# Mutating a minibinder against Staphylococcus aureus farnesyl pyrophosphate synthetase

The binder covered a mostly helical surface of farnesyl pyrophosphate synthetase from Staphylococcus aureus. Phenylalanines and aliphatic side chains lined one stretch of it, with charged and polar residues alongside.

Target sequence: MAKLNMNNEIKKVEQRLEKAIKSKDSVLEQASLHLLSSGGKRVRPAFVILSSQFGKDEQTSEQTYQVAVALELIHMATLVHDDVIDKSDKRRGKLTISKKWDQTTAILTGNFFIGIRT

Starting binder, 87 residues: SRRLSPRLRRRLRRFFREVPRVLRENGYESYLVEAMEQLVEELLDDDDDEDDVFTARDFGLQVLALYALGSDPLRRFIRRRLRRFFA

Predicted structure:
């Protein structure tokens, strides 16, 4: 049996995140990609994936990936909305969405993350 | 998404640190238990910058994920701790 490769599992989550944030609104998609591409430790998805390894076969189910994506989207929405509330100019060394676009775009982007069905 | 109080944070840290212990006591493979130990410490990192503040909502969602996806020993552990809350 192959051991769990967490880096590969996180790449699968990130691929699903990239797909989930696609939007007909090009500004929302660009703002979403701006935050997603700024990095992150993905500790919350990693915890979800690792938790599943104790209850099932070693292979991660699609349900598990969707739970991991949902929790990361909620986390990302929190970051965006907190930056608006705190009037932050930077996060992870990059301009916040509020600073790069405007407060309305940031609020709408955070709302967008919460509304994604996974 | 405000920081947790120091008292609540300490209780949550204690709860999550018991997770690897429960797994080890139930005979799961060492590399998985060690990975969970490392991940719990990363999840609960007290180096409080604005990027990764662990919130009460984070706690609830991670416990739900652990319960839904985890093993029977973990479900029993979670139920036991929640029962104490309502006792």
């Amino acid at each position: 049996m192959a051991k769990l490769n967490m880096n590969n599992e996180i790449k699968k989550v990130e691929q699903r995140l990239e797909k989930a944030i696609k939007s007909k609104d090009s500004v929302l998609e660009q703002a979403s990609l701006h935050l997603l591409s700024s990095g992150g430790k993905r500790v919350r998805p990693a915890f979800v994936i690792l938790s599943s390894q104790f209850g099932k076969d070693e292979q991660t189910s699609e349900q598990t990936y969707q739970v991991a994506v949902a929790l990361e989207l909620i986390h990302m929405a929190t970051l965006v909305h907190d930056d608006v509330i705190d009037k932050s100019d930077k996060r992870r060394g990059k301009l916040t969405i509020s600073k790069k676009w405007d407060q309305t775009t940031a609020i709408l982007t955070g709302n967008f993350f919460i509304g994604i069905r996974t | 998404s405000r920081r947790l109080s120091p008292r609540l944070r300490r209780r949550l840290r204690r709860f999550f640190r018991e997770v690897p212990r429960v797994l080890r006591e139930n005979g799961y493979e060492s590399y998985l238990v060690e990975a969970m130990e490392q991940l719990v410490e990363e999840l609960l990192d007290d180096d409080d910058d604005e990027d990764d503040v662990f919130t009460a909502r984070d706690f609830g969602l991670q416990v739900l994920a652990l319960y839904a996806l985890g093993s029977d020993p973990l479900r029993r552990f979670i139920r036991r701790r929640l029962r104490r809350f309502f006792a």

All structures and effects on binding described here were computed estimates, and none was measured.

## Asp58 to Trp

The Asp58 to Trp mutant, in binder helix 3, underperformed the starting design in silico. Aspartate had formed a salt bridge with target Arg44, whereas tryptophan lay against target Arg44 and Leu71. Binder Asp52 also lost its bridge to that arginine, though binder Asp46 gained one. The added packing probably could not replace a well-placed charge.

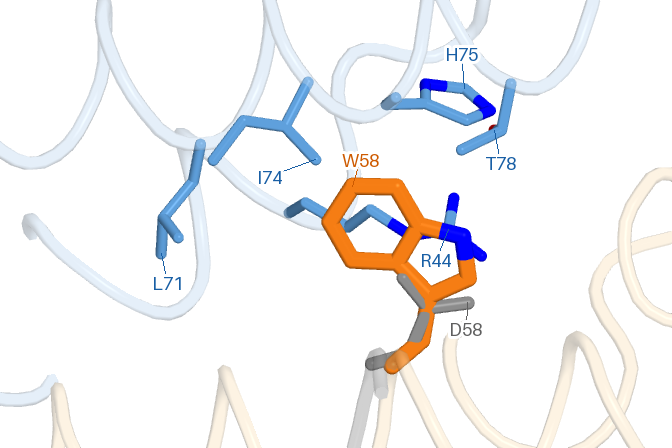
Asp58 to Trp, with the old side chain gray, the new one orange, and target Arg44, Leu71, Ile74, His75 and Thr78 blue. Throughout, dashed lines are the polar contacts of just the one model drawn; the discussion ignores those that don't recur across predictions.

## Leu32 to Val

Mutating Leu32 to Val in helix 2 made binding far less likely, by the model. Both side chains touched target Phe54, so the contacts did not explain the drop. Valine's lower helix propensity may have contributed.

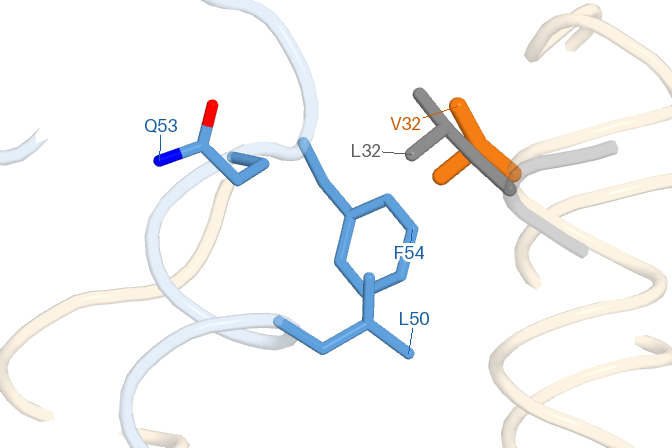
Leu32 to Val beside target Leu50, Gln53 and Phe54.

## Glu50 to Gln and Leu61 to Ile

Together, Glu50 to Gln and Leu61 to Ile underperformed the start in silico. Binder loop residue 50 lost its backbone hydrogen bond to target Arg91 and only grazed Arg92. In helix 3, isoleucine kept contact with target Leu71 but no longer reached Ile74. Either loss could have mattered.

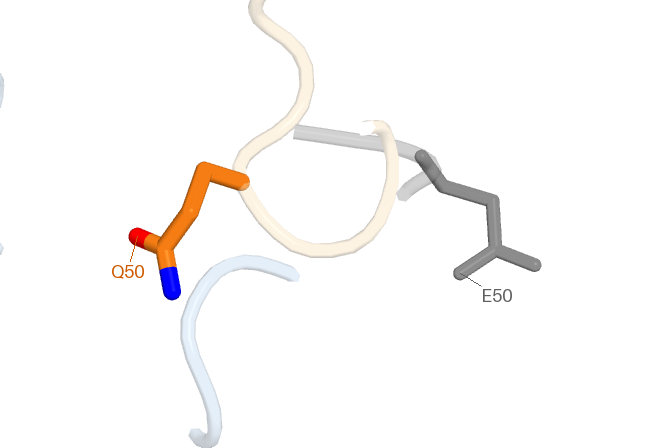
Glu50 to Gln, with the old binder laid onto the new pose and no target residue close enough to draw.

## Leu32 to Ala, Met36 to Phe, Glu50 to Pro and Leu61 to Arg

By the model, the mutant combining Leu32 to Ala, Met36 to Phe, Glu50 to Pro and Leu61 to Arg was far less likely to bind. It could not be placed reliably, leaving no new contacts to interpret. Arginine may have been poorly suited to a position facing the hydrophobic target residues Leu71 and Ile74.

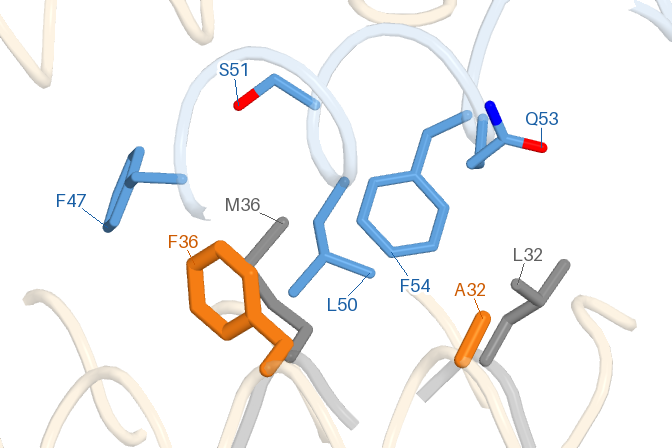
Met36 to Phe and Leu32 to Ala, with target Phe47, Leu50 and Phe54.

## Leu66 to Met and Ser71 to Leu

Pairing Leu66 to Met with Ser71 to Leu lowered the modelled likelihood of binding. The helix 3 methionine stayed on target Phe47 but lost Ser51, while the new loop leucine touched target Gly55 as well as Phe54. Other contacts appeared too, so the cause was unclear.

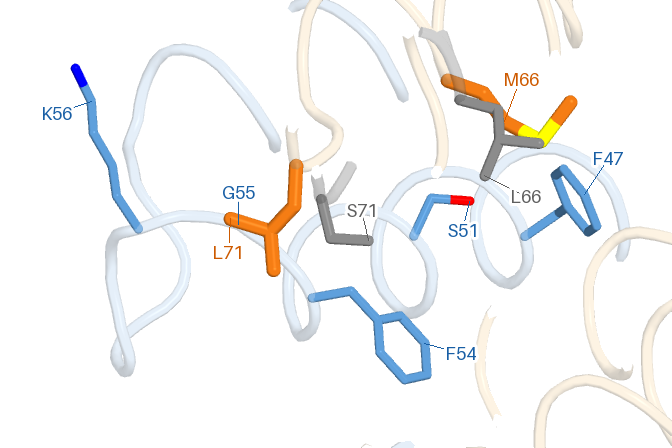
Ser71 to Leu and Leu66 to Met near target Phe47, Ser51, Phe54 and Gly55.

## Phe16 to Ser

In helix 1, Phe16 to Ser underperformed the start in silico. Phenylalanine had rested against target Phe47, but serine found no lasting partner, and binder Leu43 also slipped off that ring. This suggested that the target's aromatic side chain benefited from hydrophobic cover.

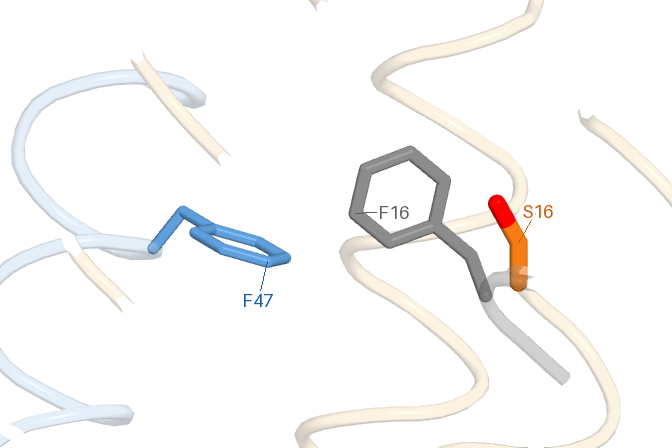
Phe16 to Ser beside target Phe47.

## Gln62 to Leu

Gln62 to Leu, in helix 3, outperformed the start in silico and became the best design so far. Both residues lay against target Arg44 and Phe47. Leucine probably suited the ring and the arginine's aliphatic stem better than a polar amide, which is costly to remove from water. The gain came although binder Glu50 lost its hydrogen bond to target Arg91, and binder Asp52 its bridge to target Arg44.

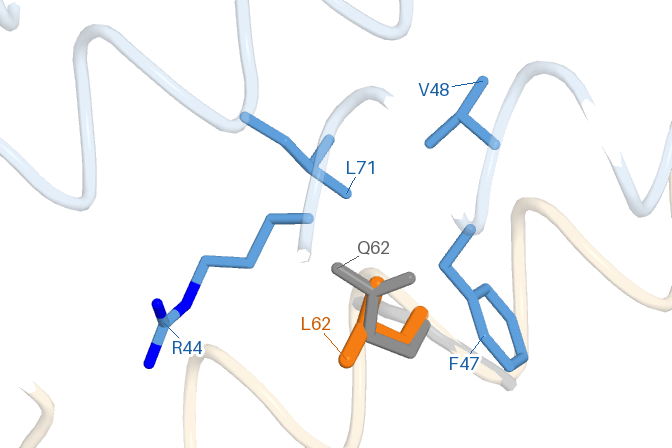
Gln62 to Leu among target Arg44, Phe47, Val48 and Leu71.

## Phe16 to Trp, Leu23 to Ile, Tyr31 to Trp and Gly70 to Asp

Adding Phe16 to Trp, Leu23 to Ile, Tyr31 to Trp and Gly70 to Asp left the Leu62 design far less likely to bind, by the model. Binder residues 16 and 23 kept their aromatic partners, and residue 31 reached target Leu4 as well as Lys3. The loop aspartate only brushed target Gly55. Binder Leu62 and Leu66 lost target Arg44 and Ser51, respectively, perhaps reflecting a disturbed helix 3.

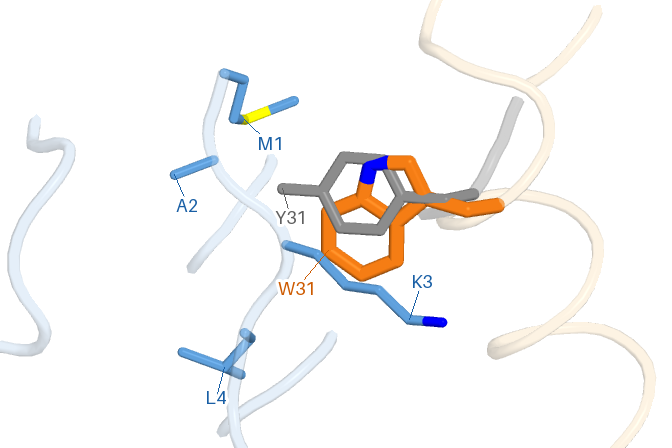
Tyr31 to Trp beside target Met1, Ala2, Lys3 and Leu4.

## Leu23 to Val, Tyr28 to Lys, Met36 to Trp and Val53 to Pro

The mutant carrying Leu23 to Val, Tyr28 to Lys, Met36 to Trp and Val53 to Pro outperformed the Leu62 design in silico, and all four mutations were kept. In helix 2, tryptophan offered a broader surface to methionine's former partners, target Phe47, Leu50 and Phe54. Binder Val23 and Lys28 stayed on target Phe54, and the lysine added hydrogen bonds to the target backbone at Gln53 and Gly55. The loop proline retained a backbone hydrogen bond to target Arg44 and gained contact with Leu79. No mutation could be credited alone.

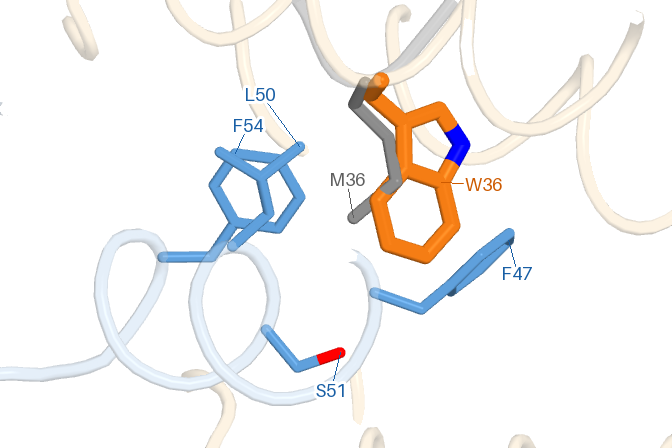
Met36 to Trp among target Phe47, Leu50, Ser51 and Phe54.

## Leu32 to Ile and Trp36 to Ser

Leu32 to Ile with Trp36 to Ser heavily underperformed the best design so far in silico. The old residues had touched target Gln53 and the patch of Phe47, Leu50 and Phe54, respectively, but the mutant had no dependable placement. Serine was probably too small and polar for that patch, although isoleucine may also have hurt.

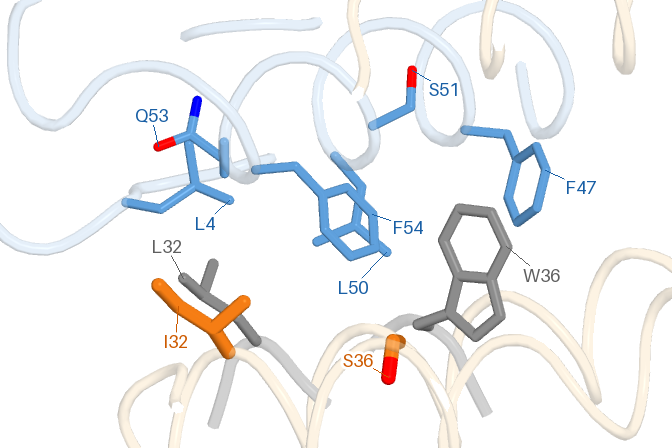
Trp36 to Ser and Leu32 to Ile, with target Phe47, Leu50, Gln53 and Phe54.

## Leu39 to Ala and Glu50 to Pro

By the model, Leu39 to Ala plus Glu50 to Pro made binding more likely, and both were carried forward. The helix 2 leucine had touched target Val43, Ala46, Phe47 and Leu50, whereas alanine met only Phe47. Proline kept the backbone hydrogen bond to target Arg91, which had returned with the previous accepted mutant. Alanine may have let the helix settle more comfortably, or proline may have stiffened the loop.

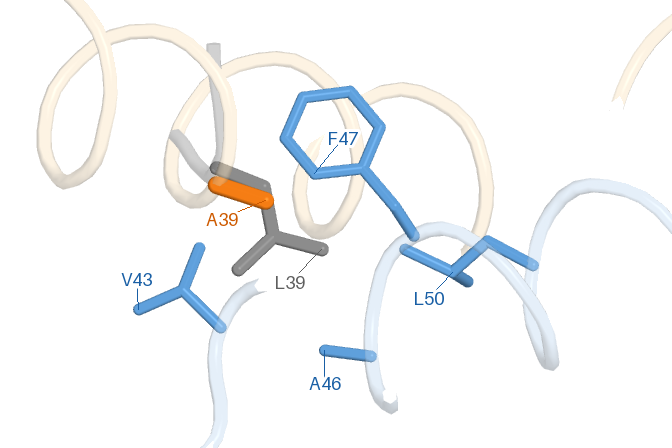
Leu39 to Ala facing target Val43, Ala46, Phe47 and Leu50.

## Val23 to Ala and Leu32 to Ala

Against this updated design, Val23 to Ala with Leu32 to Ala underperformed in silico. Binder residue 23 stayed on target Phe54, and residue 32 shifted to it from target Gln53. Farther away, binder Arg57 lost target Ile74. Methyl groups may have covered the ring too thinly.

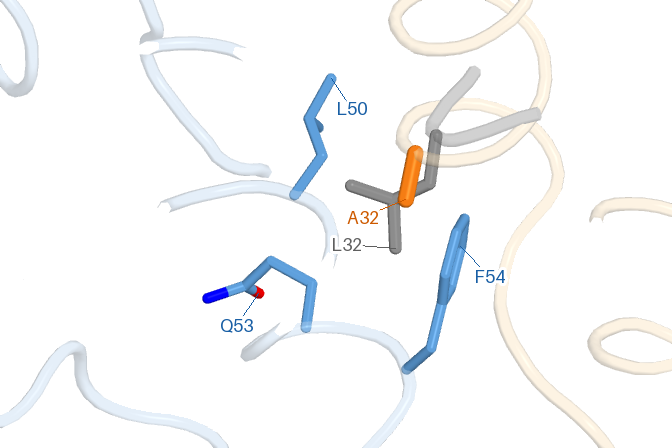
Leu32 to Ala near target Leu50, Gln53 and Phe54.

## Val23 to Asn

The model rated Val23 to Asn, in helix 1, less likely to bind. Unlike valine, asparagine did not hold contact with target Phe54, though binder Pro20 now met the ring. Leucine, isoleucine and alanine had all made that contact, suggesting a preference for nonpolar side chains.

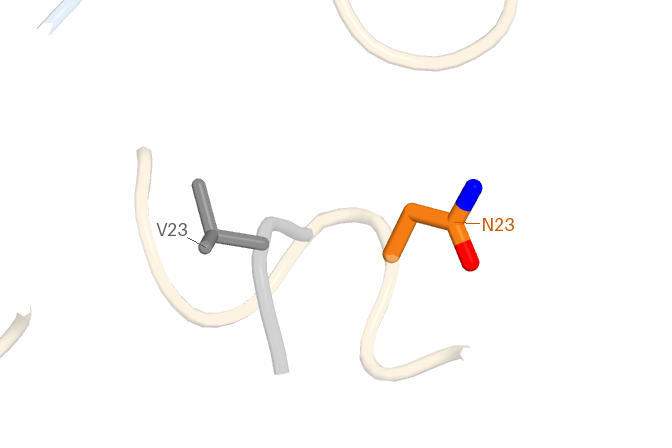
Val23 to Asn, with the old binder overlaid on the new pose and no target residue near enough to show.

## Gly70 to Tyr

Gly70 to Tyr underperformed by a wide margin in silico. The loop glycine had only skimmed target Ser51 and Gly55. Tyrosine pressed against target Ser51 and Ser52 and hydrogen-bonded to their backbone and that of Val48. Meanwhile, binder Tyr31, Arg57 and Leu69 lost packing contacts, so accommodating the ring may have shifted the wider interface.

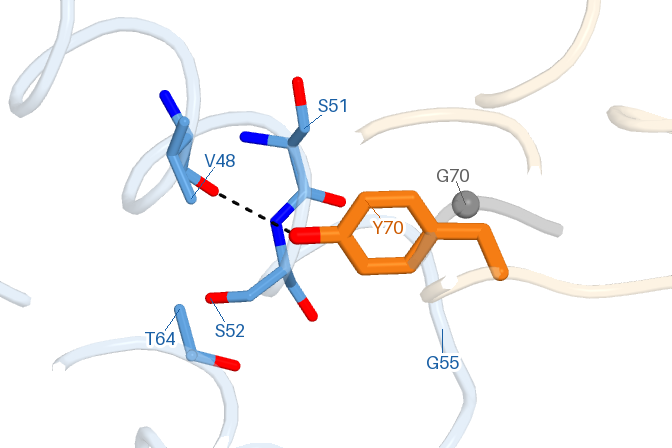
Gly70 to Tyr among target Val48, Ser51, Ser52, Gly55 and Thr64.

## Trp36 to Gln and Leu69 to Met

With Trp36 to Gln and Leu69 to Met, predicted binding became much less likely. Glutamine kept target Phe47 and Phe54 but lost Leu50. The helix 3 methionine traded target Ser51 for Val48 and Thr64. An amide on the hydrophobic patch was a plausible cause, though it was not tested alone.

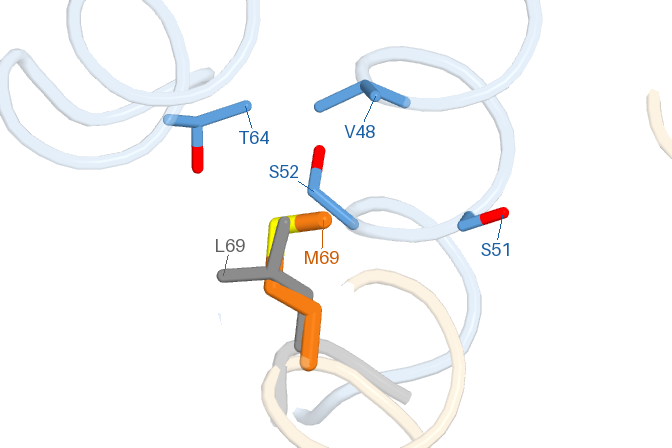
Leu69 to Met near target Val48, Ser51, Ser52 and Thr64.

## Ser1 to Trp, Ala39 to Val, Asp51 to Glu and Leu69 to Phe

The combination of Ser1 to Trp, Ala39 to Val, Asp51 to Glu and Leu69 to Phe underperformed in silico. Tryptophan gave up the terminal serine's hydrogen bonds to target Asp82. Valine added target Leu50, phenylalanine added target Thr64 and Val67, and glutamate bonded to the backbone of target Arg92. Binder Val40, Pro50 and Pro53 lost contacts, perhaps displaced by the added bulk.

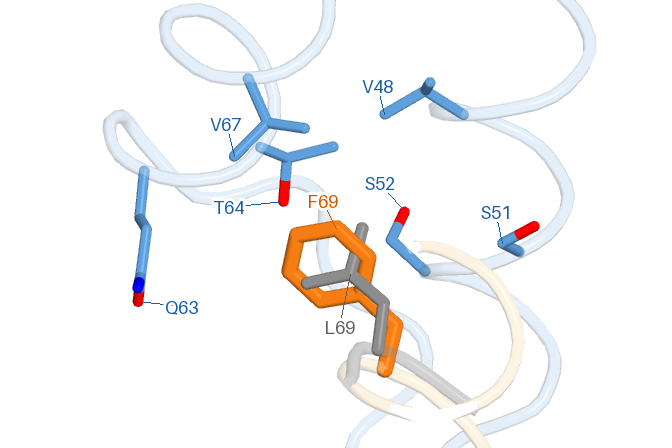
Leu69 to Phe near target Ser51, Ser52, Thr64 and Val67.

## Lys28 to Tyr, Trp36 to Phe, Val40 to Gly and Ser71 to Arg

Lys28 to Tyr, Trp36 to Phe, Val40 to Gly and Ser71 to Arg gave a mutant far less likely to bind, by the model. Tyrosine bonded to the target backbone at Phe54 instead of Gln53, phenylalanine still covered the hydrophobic patch, and arginine lay against target Gly55. Glycine lost valine's contact with target Phe47 and may have loosened helix 2, but its share of the drop was unknown.

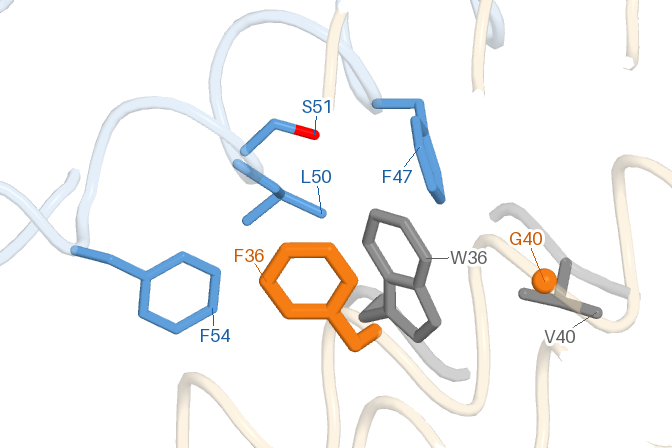
Trp36 to Phe and Val40 to Gly, with target Phe47, Leu50, Ser51 and Phe54.

## The final design

The best design overall carried Leu23 to Val, Tyr28 to Lys, Met36 to Trp, Leu39 to Ala, Glu50 to Pro, Val53 to Pro and Gln62 to Leu. It far outperformed the start in silico, with a confidently predicted interface.

Final sequence: SRRLSPRLRRRLRRFFREVPRVVRENGKESYLVEAWEQAVEELLDDDDDPDDPFTARDFGLLVLALYALGSDPLRRFIRRRLRRFFA

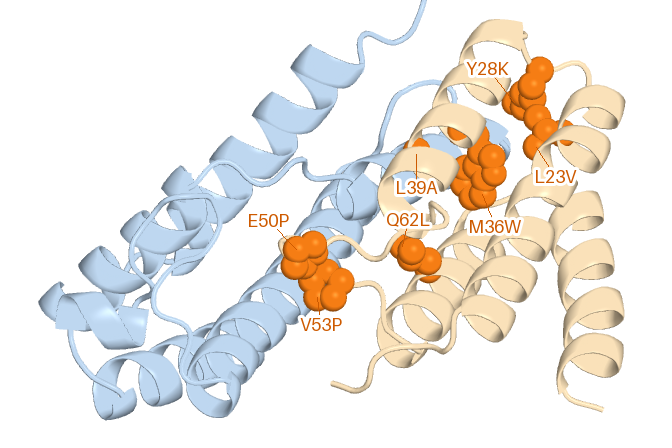
The final complex, with the target pale blue, the binder pale orange and side chains that differ from the start as orange spheres.

## What this target wants from a binder

The predictions favored nonpolar cover over target Phe47, Leu50 and Phe54. On the binder, that meant aromatics at 16 and 36, aliphatic residues at 23 and 40, leucines at 32 and 62, and possibly a small residue at 39. Of the accepted mutations, only Gln62 to Leu was isolated.

Around that patch, the favored design paired binder Asp52 and Asp58 with target Arg44, placed binder Lys28 at the target backbone, and had loop prolines at 50 and 53. The predictions argued against polar residues at binder positions 16, 23 and probably 36, valine at 32, tryptophan at 58, and larger residues in place of Gly70. Extra contacts alone did not reliably improve predicted binding.